The target is an NAD(P)-binding protein from Strongyloidea.

Target sequence: MDINLRSVIQLVRLCRPHLIRSKGEIVNISSINALNFGFKQVPYYAISKAGLDQFTRALAIDLIGFGVRVNGVSPGIVETDFMDSVQMPPFFQVYKFYGSQPNAAPYGSNASAADIANIIAFLADRSASSVIVGQMIVADGGTSLIMGAYTFDFEKVKSA

Starting binder sequence: PSEEEEMKEYEREMALETLKELKKIQEKRFKDLKEPKLIVVLFPYNYAIIIPLGGKVEMKIGN

In silico complex, binder last:
Amino acid sequence: MDINLRSVIQLVRLCRPHLIRSKGEIVNISSINALNFGFKQVPYYAISKAGLDQFTRALAIDLIGFGVRVNGVSPGIVETDFMDSVQMPPFFQVYKFYGSQPNAAPYGSNASAADIANIIAFLADRSASSVIVGQMIVADGGTSLIMGAYTFDFEKVKSA
Amino acid sequence: PSEEEEMKEYEREMALETLKELKKIQEKRFKDLKEPKLIVVLFPYNYAIIIPLGGKVEMKIGN
Repeated sequence: MDINLRSVIQLVRLCRPHLIRSKGEIVNISSINALNFGFKQVPYYAISKAGLDQFTRALAIDLIGFGVRVNGVSPGIVETDFMDSVQMPPFFQVYKFYGSQPNAAPYGSNASAADIANIIAFLADRSASSVIVGQMIVADGGTSLIMGAYTFDFEKVKSA
Repeated sequence: PSEEEEMKEYEREMALETLKELKKIQEKRFKDLKEPKLIVVLFPYNYAIIIPLGGKVEMKIGN
């Protein structure tokens, strides 16, 4: 994890003069796992996302004085062609299940890659999003608002 | 493979699919840019995509 963050920091440092010259954009693809929604099975994923979020916030303040914006999106579950495979790993069966559950996916489905790409484009389009600086936009269809406490089977708990 | 390794593969696949969709959007939304602008998209696990808006879309996987 530490070496991964160093590689991202070095990449941004190399891009810095080009970003400044072009008045460019940085978009961080994070996750609601960086916030208050998580699976105990992937703690290091959660740490890496949270670390990247704080890095992008520091970058946002550093670079805005040079006319470069830094923002991000925090998706929930994003369905991919990988998840449609009949050989989908068992861990990701949980993701597809959650997308089918009204109390886990209030929007009614998981996001698509196209949904995320549209948000990246919006954040990168200064004519549309000019005053959005240093923000991680949650794009999870409402999933993170449901609170982790609802991952319990409330009826089983009541009947215990 | 651990769930962390499965998550790495998922993130790689999501990044590829997202880039495919972003290329379509760029050709429509940013076609009239007079000068290219640099976009750096950060994904977890050392994926970064460097995109000149209004120009070629370049994808870098890994470092």

All structures here are modelled, and their effects on binding are estimates that no experiment has tested.

If you try E6L+V40A+L42S in the binder, what do you anticipate? E6, on the binder's helix, touches target P89 and F92. On its first strand, V40 meets target C15 and L19, and L42 meets target V8, I26 and L52.

The prediction is an improvement, and this becomes the baseline, the design we build on. L6 keeps target P89. The smaller strand residues shed hydrophobic contacts but keep their backbone pairing with target E25, V27 and I29, and S42 adds a hydrogen bond to target N28. Binder Y45 also bonds to target N4. These polar gains may outweigh the lost packing, though no single edit can take the credit.

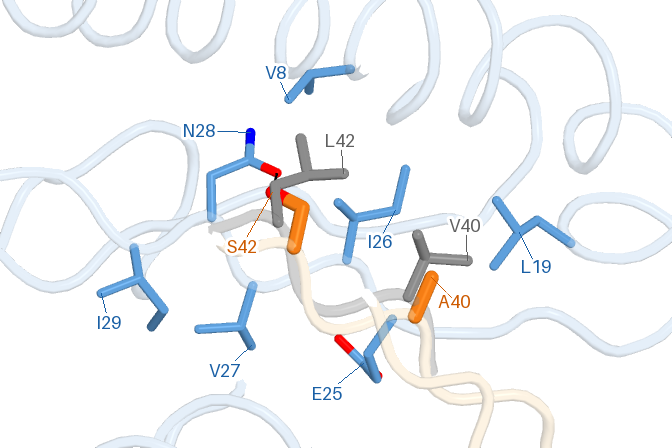
L42S and V40A near target V8, L19 and E25 to I29, with old side chains gray, new ones orange and target residues blue. These views use one predicted model apiece and draw its polar contacts as dashes; the text follows the consensus of the predictions, so the two can differ.

Is complex formation favoured or disfavoured by E4D+T18I+R29K? Binder E4 hydrogen-bonds to the backbone of target Y44 and Y45, T18 rests on target I116 and A117, and R29 forms a salt bridge with target D125.

Disfavoured, by prediction, so the baseline stays. I18 adds target A113, but the shorter D4 loses its hydrogen bonds and K29 finds no lasting partner. The lost salt bridge is a plausible cost, although this step cannot separate the edits.

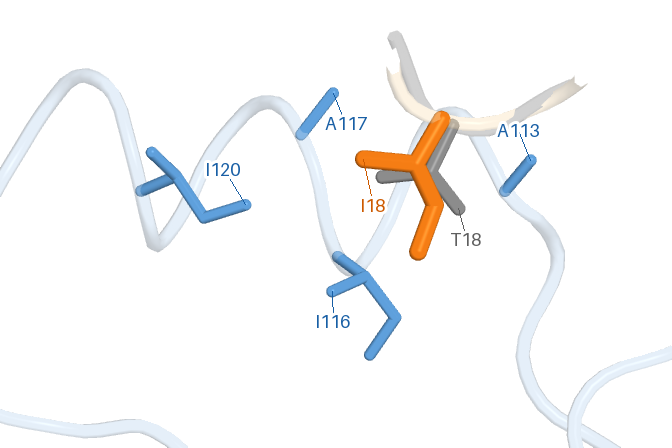
T18I beside target A113, I116, A117 and I120.

Is binding enhanced by N46I, at a binder loop position with no stable hold on the target?

Yes, predicted binding is enhanced, and the edit joins the baseline. I46 only grazes target S7, while binder A40 and I49 gain contact with target L11. The new side chain's own contact explains little; perhaps it helps the neighbouring strands settle.

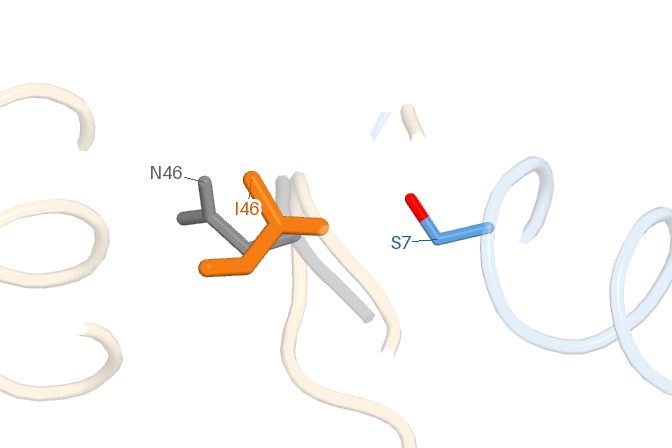
N46I beside target S7.

Does Y10F enhance binding? The binder's tyrosine lies against target T80, F82, M83 and F92 and hydrogen-bonds to the backbone of target V78.

No, it reduces predicted binding, and the tyrosine stays. F10 still sits among target F82, M83 and F92 and reaches target Y95, but it has no hydroxyl to make the hydrogen bond. That suggests the hydroxyl helps anchor an aromatic ring here.

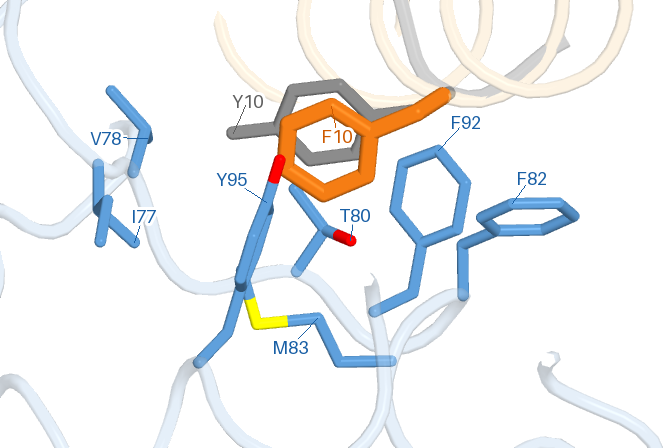
Y10F among target V78, T80, F82, M83, F92 and Y95.

In short, what is the expected effect of L6F+L38G? Binder L6 touches target P89, and binder L38 leans on target H18 and L19.

The pair is expected to diminish binding and is dropped. F6 adds target F82, M88 and F92, whereas G38 keeps its backbone pairing but loses the leucine's packing. Glycine also tends to loosen a strand, so it may cost more than the new ring offers.

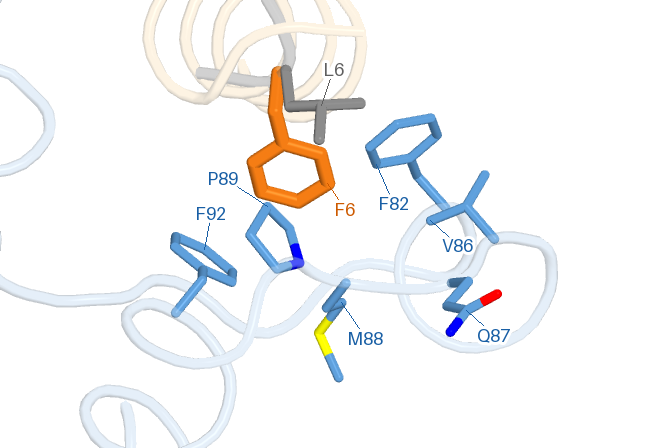
L6F near target F82, M88, P89 and F92.

What would you anticipate from Q26L+P44N? Binder Q26 only brushes target A121 and A124, and P44, in the binder's loop, touches target N4.

An improvement is predicted, and both edits enter the baseline. L26 settles against target A121. N44 hydrogen-bonds to target S48 and K49, and through its backbone to target S7. Leucine suits a nonpolar patch and asparagine suits polar neighbours, so either or both may contribute.

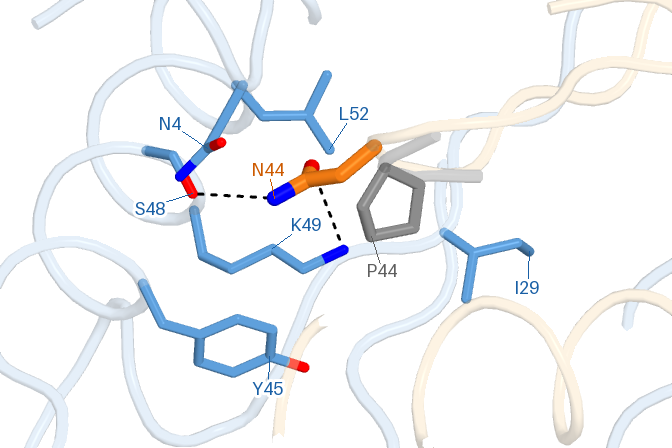
P44N near target N4, Y45, S48 and K49.

Does S42N+Y47S favour or disfavour the complex? Binder S42 touches target V8 and bonds to target N28, while binder Y47 lies on target L11.

Neither: computed binding is about the same, and the baseline stands. N42 reproduces the serine's contacts, and S47 scarcely reaches target L11. Apparently another small polar residue can serve at 42, and the ring at 47 contributes little.

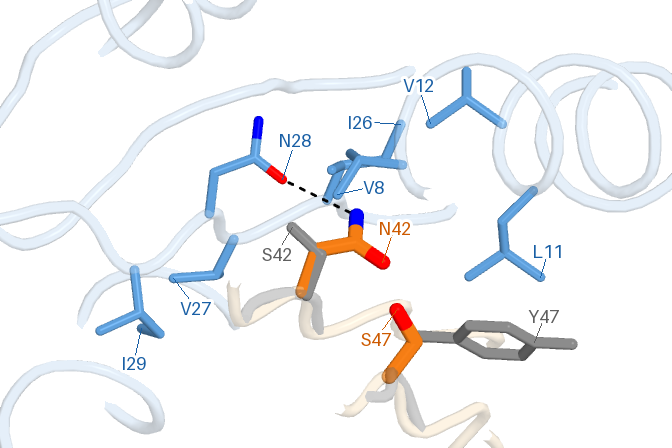
S42N and Y47S near target V8, L11 and N28.

Binder E17 makes only glancing contact with target A113. Is binding enhanced by E17Y?

No, predicted binding is essentially unaltered, and the edit is left out. Y17 lies against target T80 and D81 and hydrogen-bonds to the latter. The contacts do not explain why this brings no benefit.

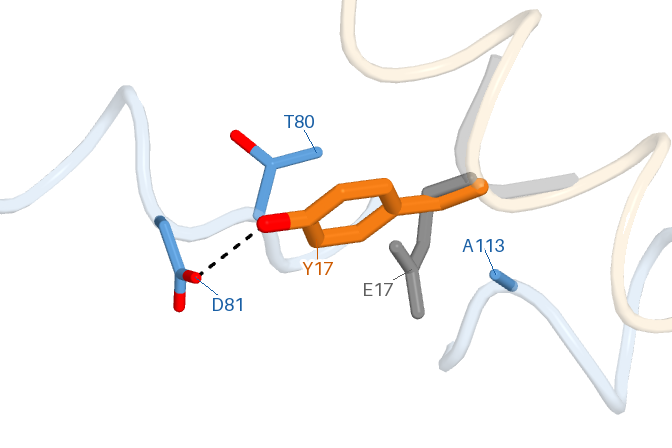
E17Y beside target T80, D81 and A113.

Does E13Q+A40S+F43L strengthen the binder's hold? Its E13 touches target F82, its A40 target L11, and its F43 target I29.

No, modelled binding weakens, and we keep the baseline. Q13 and L43 retain their partners, but S40 loses target L11, and binder M7 and E9 lose target F92 and F82, respectively. A hydroxyl may suit the greasy surroundings of 40 poorly, or leucine may fill the space at 43 less well.

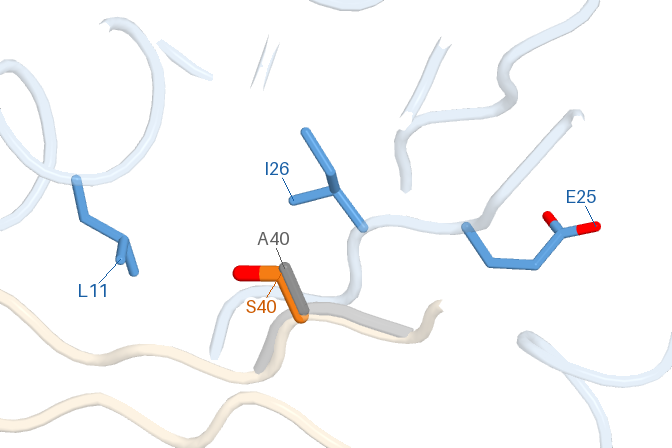
A40S near target L11, E25 and I26.

What effect should we expect from E11I+L22W+Y47F? Binder E11 hydrogen-bonds to target Y45 and forms a salt bridge with target K49. Binder L22 sits against target A117, I120 and A121, and binder Y47 against target L11.

Binding is expected to fall sharply, so none is kept. I11 trades its polar bonds for contact with target F92, W22 reaches target I29, A113 and I116, and F47 adds target V12. The binder shifts, and its E3 and E4 lose contacts. Lost charge pairing and excess bulk at 22 could both be responsible.

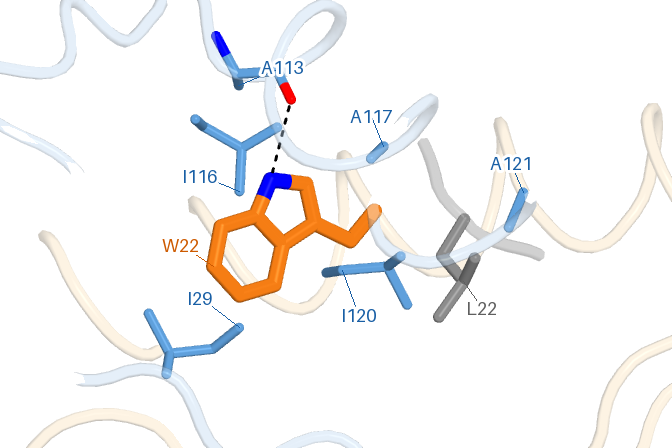
L22W among target I29, A113, I116, A117, I120 and A121.

Suppose you try M14Y, where the binder's methionine touches target V78 and T80. What do you anticipate?

Essentially no change is predicted, and the baseline holds. Y14 keeps those partners and adds target I29. There seems to be room for a ring here, with little reward for supplying one.

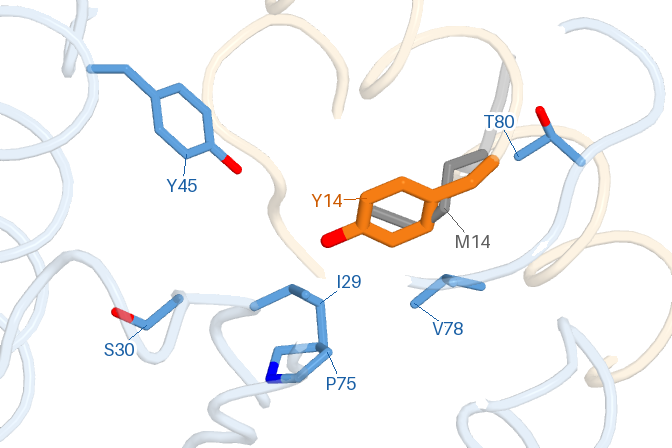
M14Y near target I29, V78 and T80.

Is the complex favoured or disfavoured by A40I+S42L+N44P? Binder A40 touches target L11, S42 bonds to target N28, and N44 bonds to target S7, S48 and K49.

Neither, in the prediction, so the baseline remains. I40 reaches target C15 and L19, L42 adds target I26, and P44 makes a backbone hydrogen bond to target N4. Added hydrophobic packing may offset the polar bonds given up.

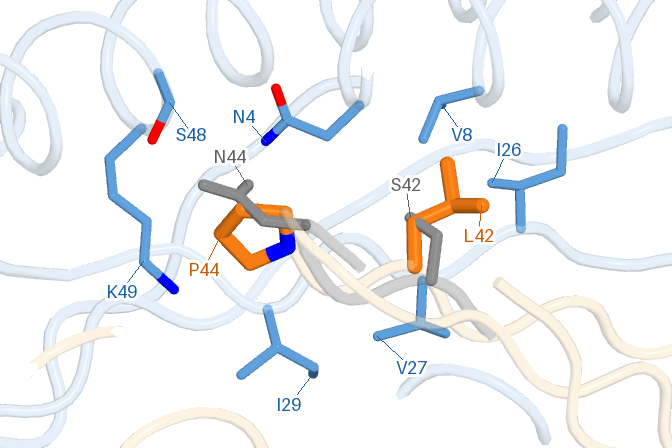
S42L and N44P near target N4, V8, I26, S48 and K49.

Is binding enhanced by E9R+L22W? Binder E9 rests against target F82, and binder L22 against target A117, I120 and A121.

No, predicted binding is greatly diminished, and both edits are discarded. R9 has no settled contact, W22 keeps the leucine's partners, and binder M7 loses target F92. Tryptophan at 22 again accompanies a steep decline, which suggests crowding, but the charge reversal at 9 could matter as much.

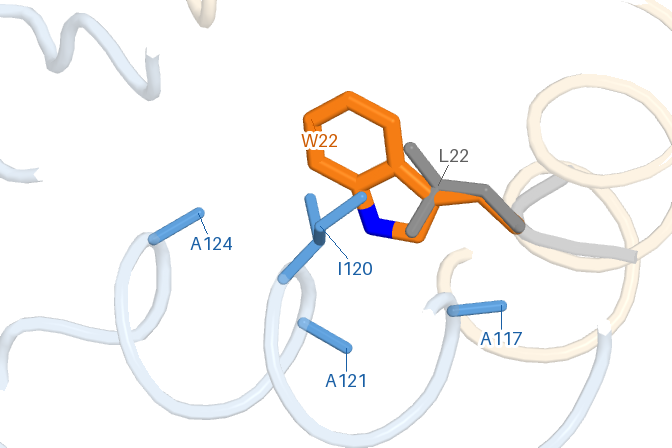
L22W beside target A117, I120, A121 and A124.

Does E3Q+A40L improve binding? Binder E3 touches target Q41 and F91, and binder A40 touches target L11.

No, computed binding is about level, and the baseline is retained. Q3 keeps the same partners, so the charge seems dispensable. L40 adds target V12, C15 and I26, but binder I49 loses target L11 and binder N44 loses its bond to target S7, perhaps cancelling the gain.

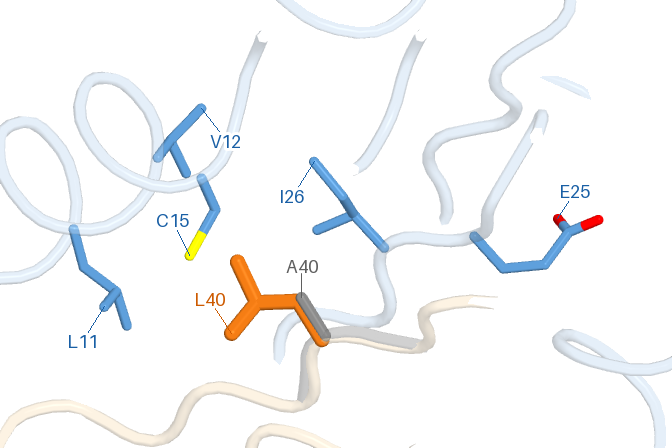
A40L among target L11, V12, C15 and I26.

Briefly, what should E4Q+E9D do to binding? Binder E4 touches target V42 and bonds to the backbone of target Y44 and Y45, while binder E9 meets target F82.

No real effect is expected, and neither edit is adopted. D9 stays on target F82, while Q4 loses its steady contacts. The hydrogen bonds of binder E4 therefore look less important than the structure might suggest.

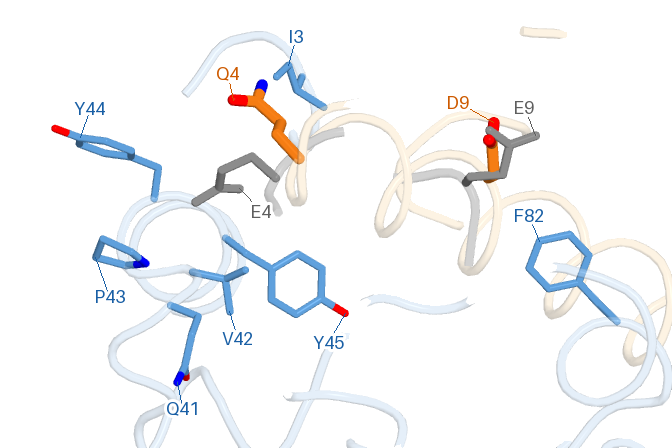
E4Q and E9D with target V42, Y44, Y45 and F82.

What outcome do you anticipate for E3D+A40V+S42L? Binder E3 meets target Q41 and F91, A40 meets target L11, and S42 meets target V8 and N28.

The prediction is essentially no change, leaving the baseline in place. D3 keeps its partners, V40 moves to target C15 and L19, and L42 moves to target I26. Restoring the starting residues at 40 and 42 costs little here, probably because the backbone pairing survives.

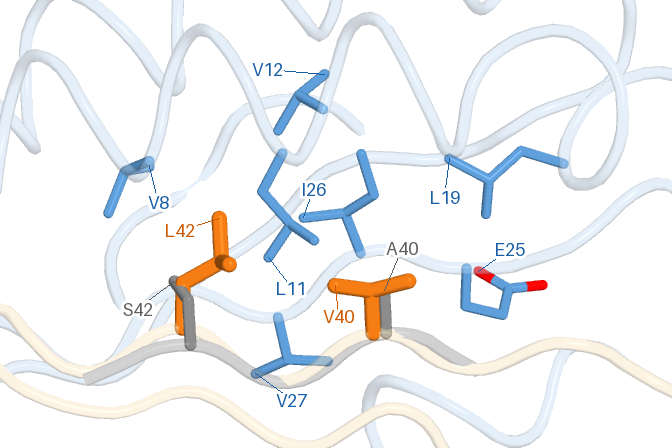
S42L and A40V near target V8, L11, L19 and I26.

Would E17K+A40I favour or disfavour the complex? Binder E17 just skims target A113, and binder A40 lies against target L11.

Neither; modelled binding is much the same, and the baseline carries on. K17 makes only faint contacts. I40 adds target C15, L19 and I26, while binder I49 loses target L11. As with leucine, extra bulk at 40 seems to redistribute packing without improving it.

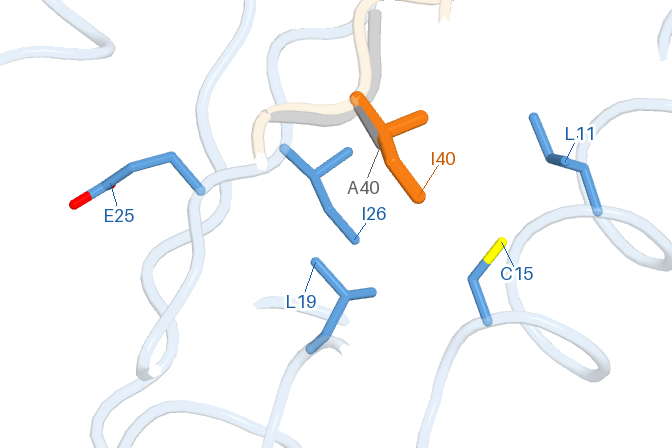
A40I among target L11, C15, L19 and I26.

Is binding enhanced by Y10E+N44Y? Binder Y10 bonds to the backbone of target V78 and nestles among target F82, M83 and F92. Binder N44 bonds to target S7, S48 and K49.

No, it is predicted to be essentially unaltered, and the baseline stays. E10 keeps the hydrophobic neighbours without the hydrogen bond. Binder Y44 exchanges the asparagine's bonds for contact with target Y45 and N4, including a backbone hydrogen bond to the latter. Y10F loses the same bond to target V78 and fares worse, so either something compensates here or that bond is only part of the explanation.

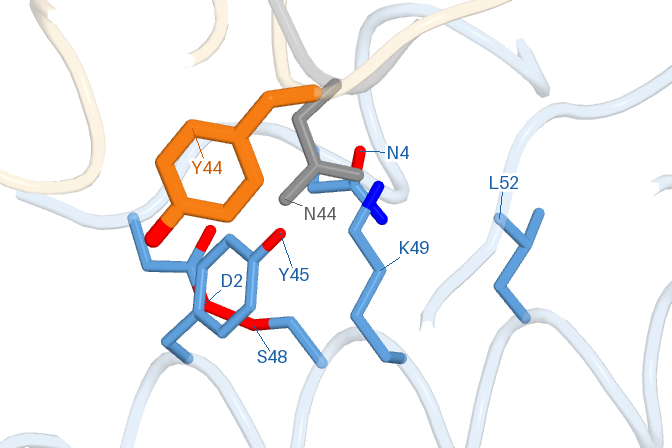
N44Y near target N4, Y45, S48 and K49.

Does E9R+F43L enhance binding? Binder E9 touches target F82, and binder F43 touches target I29.

No, it greatly reduces predicted binding and is set aside. R9 again loses its contact, L43 keeps target I29, and binder M7, N44 and Y45 each lose an interaction. Both steps containing E9R fall steeply while the one containing E9D does not, which hints that an acid suits 9 better, although E9R is never tried alone.

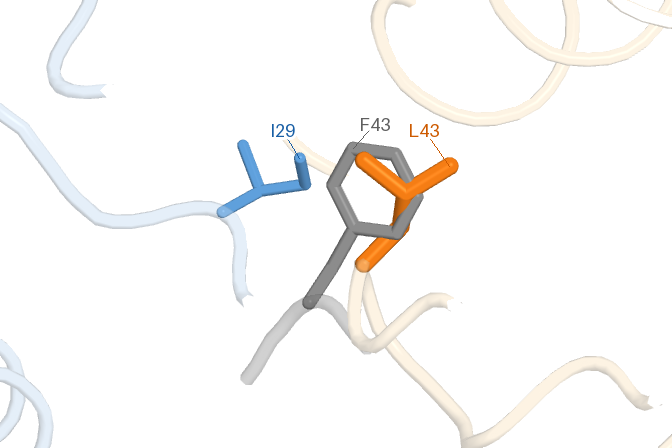
F43L beside target I29.

The best design overall is thus the baseline carrying E6L+Q26L+V40A+L42S+P44N+N46I. It is predicted to bind far better than the start, with a confidently modelled interface.

Final binder sequence: PSEEELMKEYEREMALETLKELKKILEKRFKDLKEPKLIAVSFNYIYAIIIPLGGKVEMKIGN

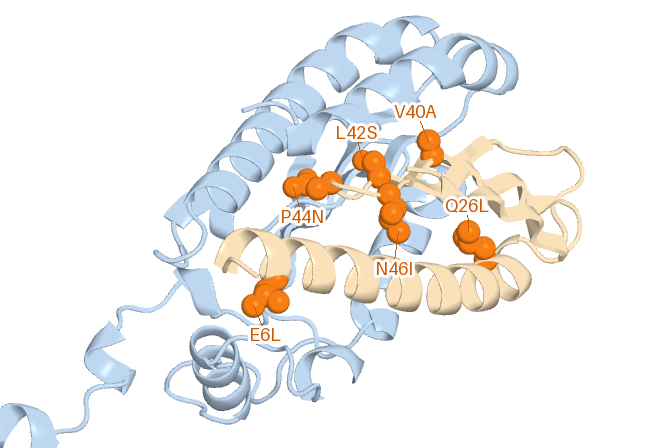
The final complex, with the target pale blue, the binder pale orange and the side chains that differ from the start as orange spheres.

So what does this target want from a binder? The predictions favour a strand, binder positions 38 to 42, whose backbone pairs with target E25, V27 and I29, with leucine at 38 and phenylalanine following at 43. Position 40 accepts aliphatic side chains from alanine to leucine, and 42 accepts a small polar residue or leucine. In the loop, isoleucine at 46 is the only gain traced to a single edit. Asparagine at 44 suits target S48 and K49, though it appears replaceable.

Along the binder's helix, the predictions favour nonpolar residues at 6 and 7 near target P89 and F92, and tyrosine over phenylalanine at 10. They also favour keeping an acid at 9, E11 opposite target K49, R29 opposite target D125, and leucines at 22 and 26 against target A121.

They argue most strongly against arginine at 9 and tryptophan at 22, and also cast doubt on isoleucine at 11, glycine at 38, serine at 40 and leucine at 43, though all these warnings come from combined edits. Larger side chains at 14, 17 and 40 add contacts without a predicted gain in binding.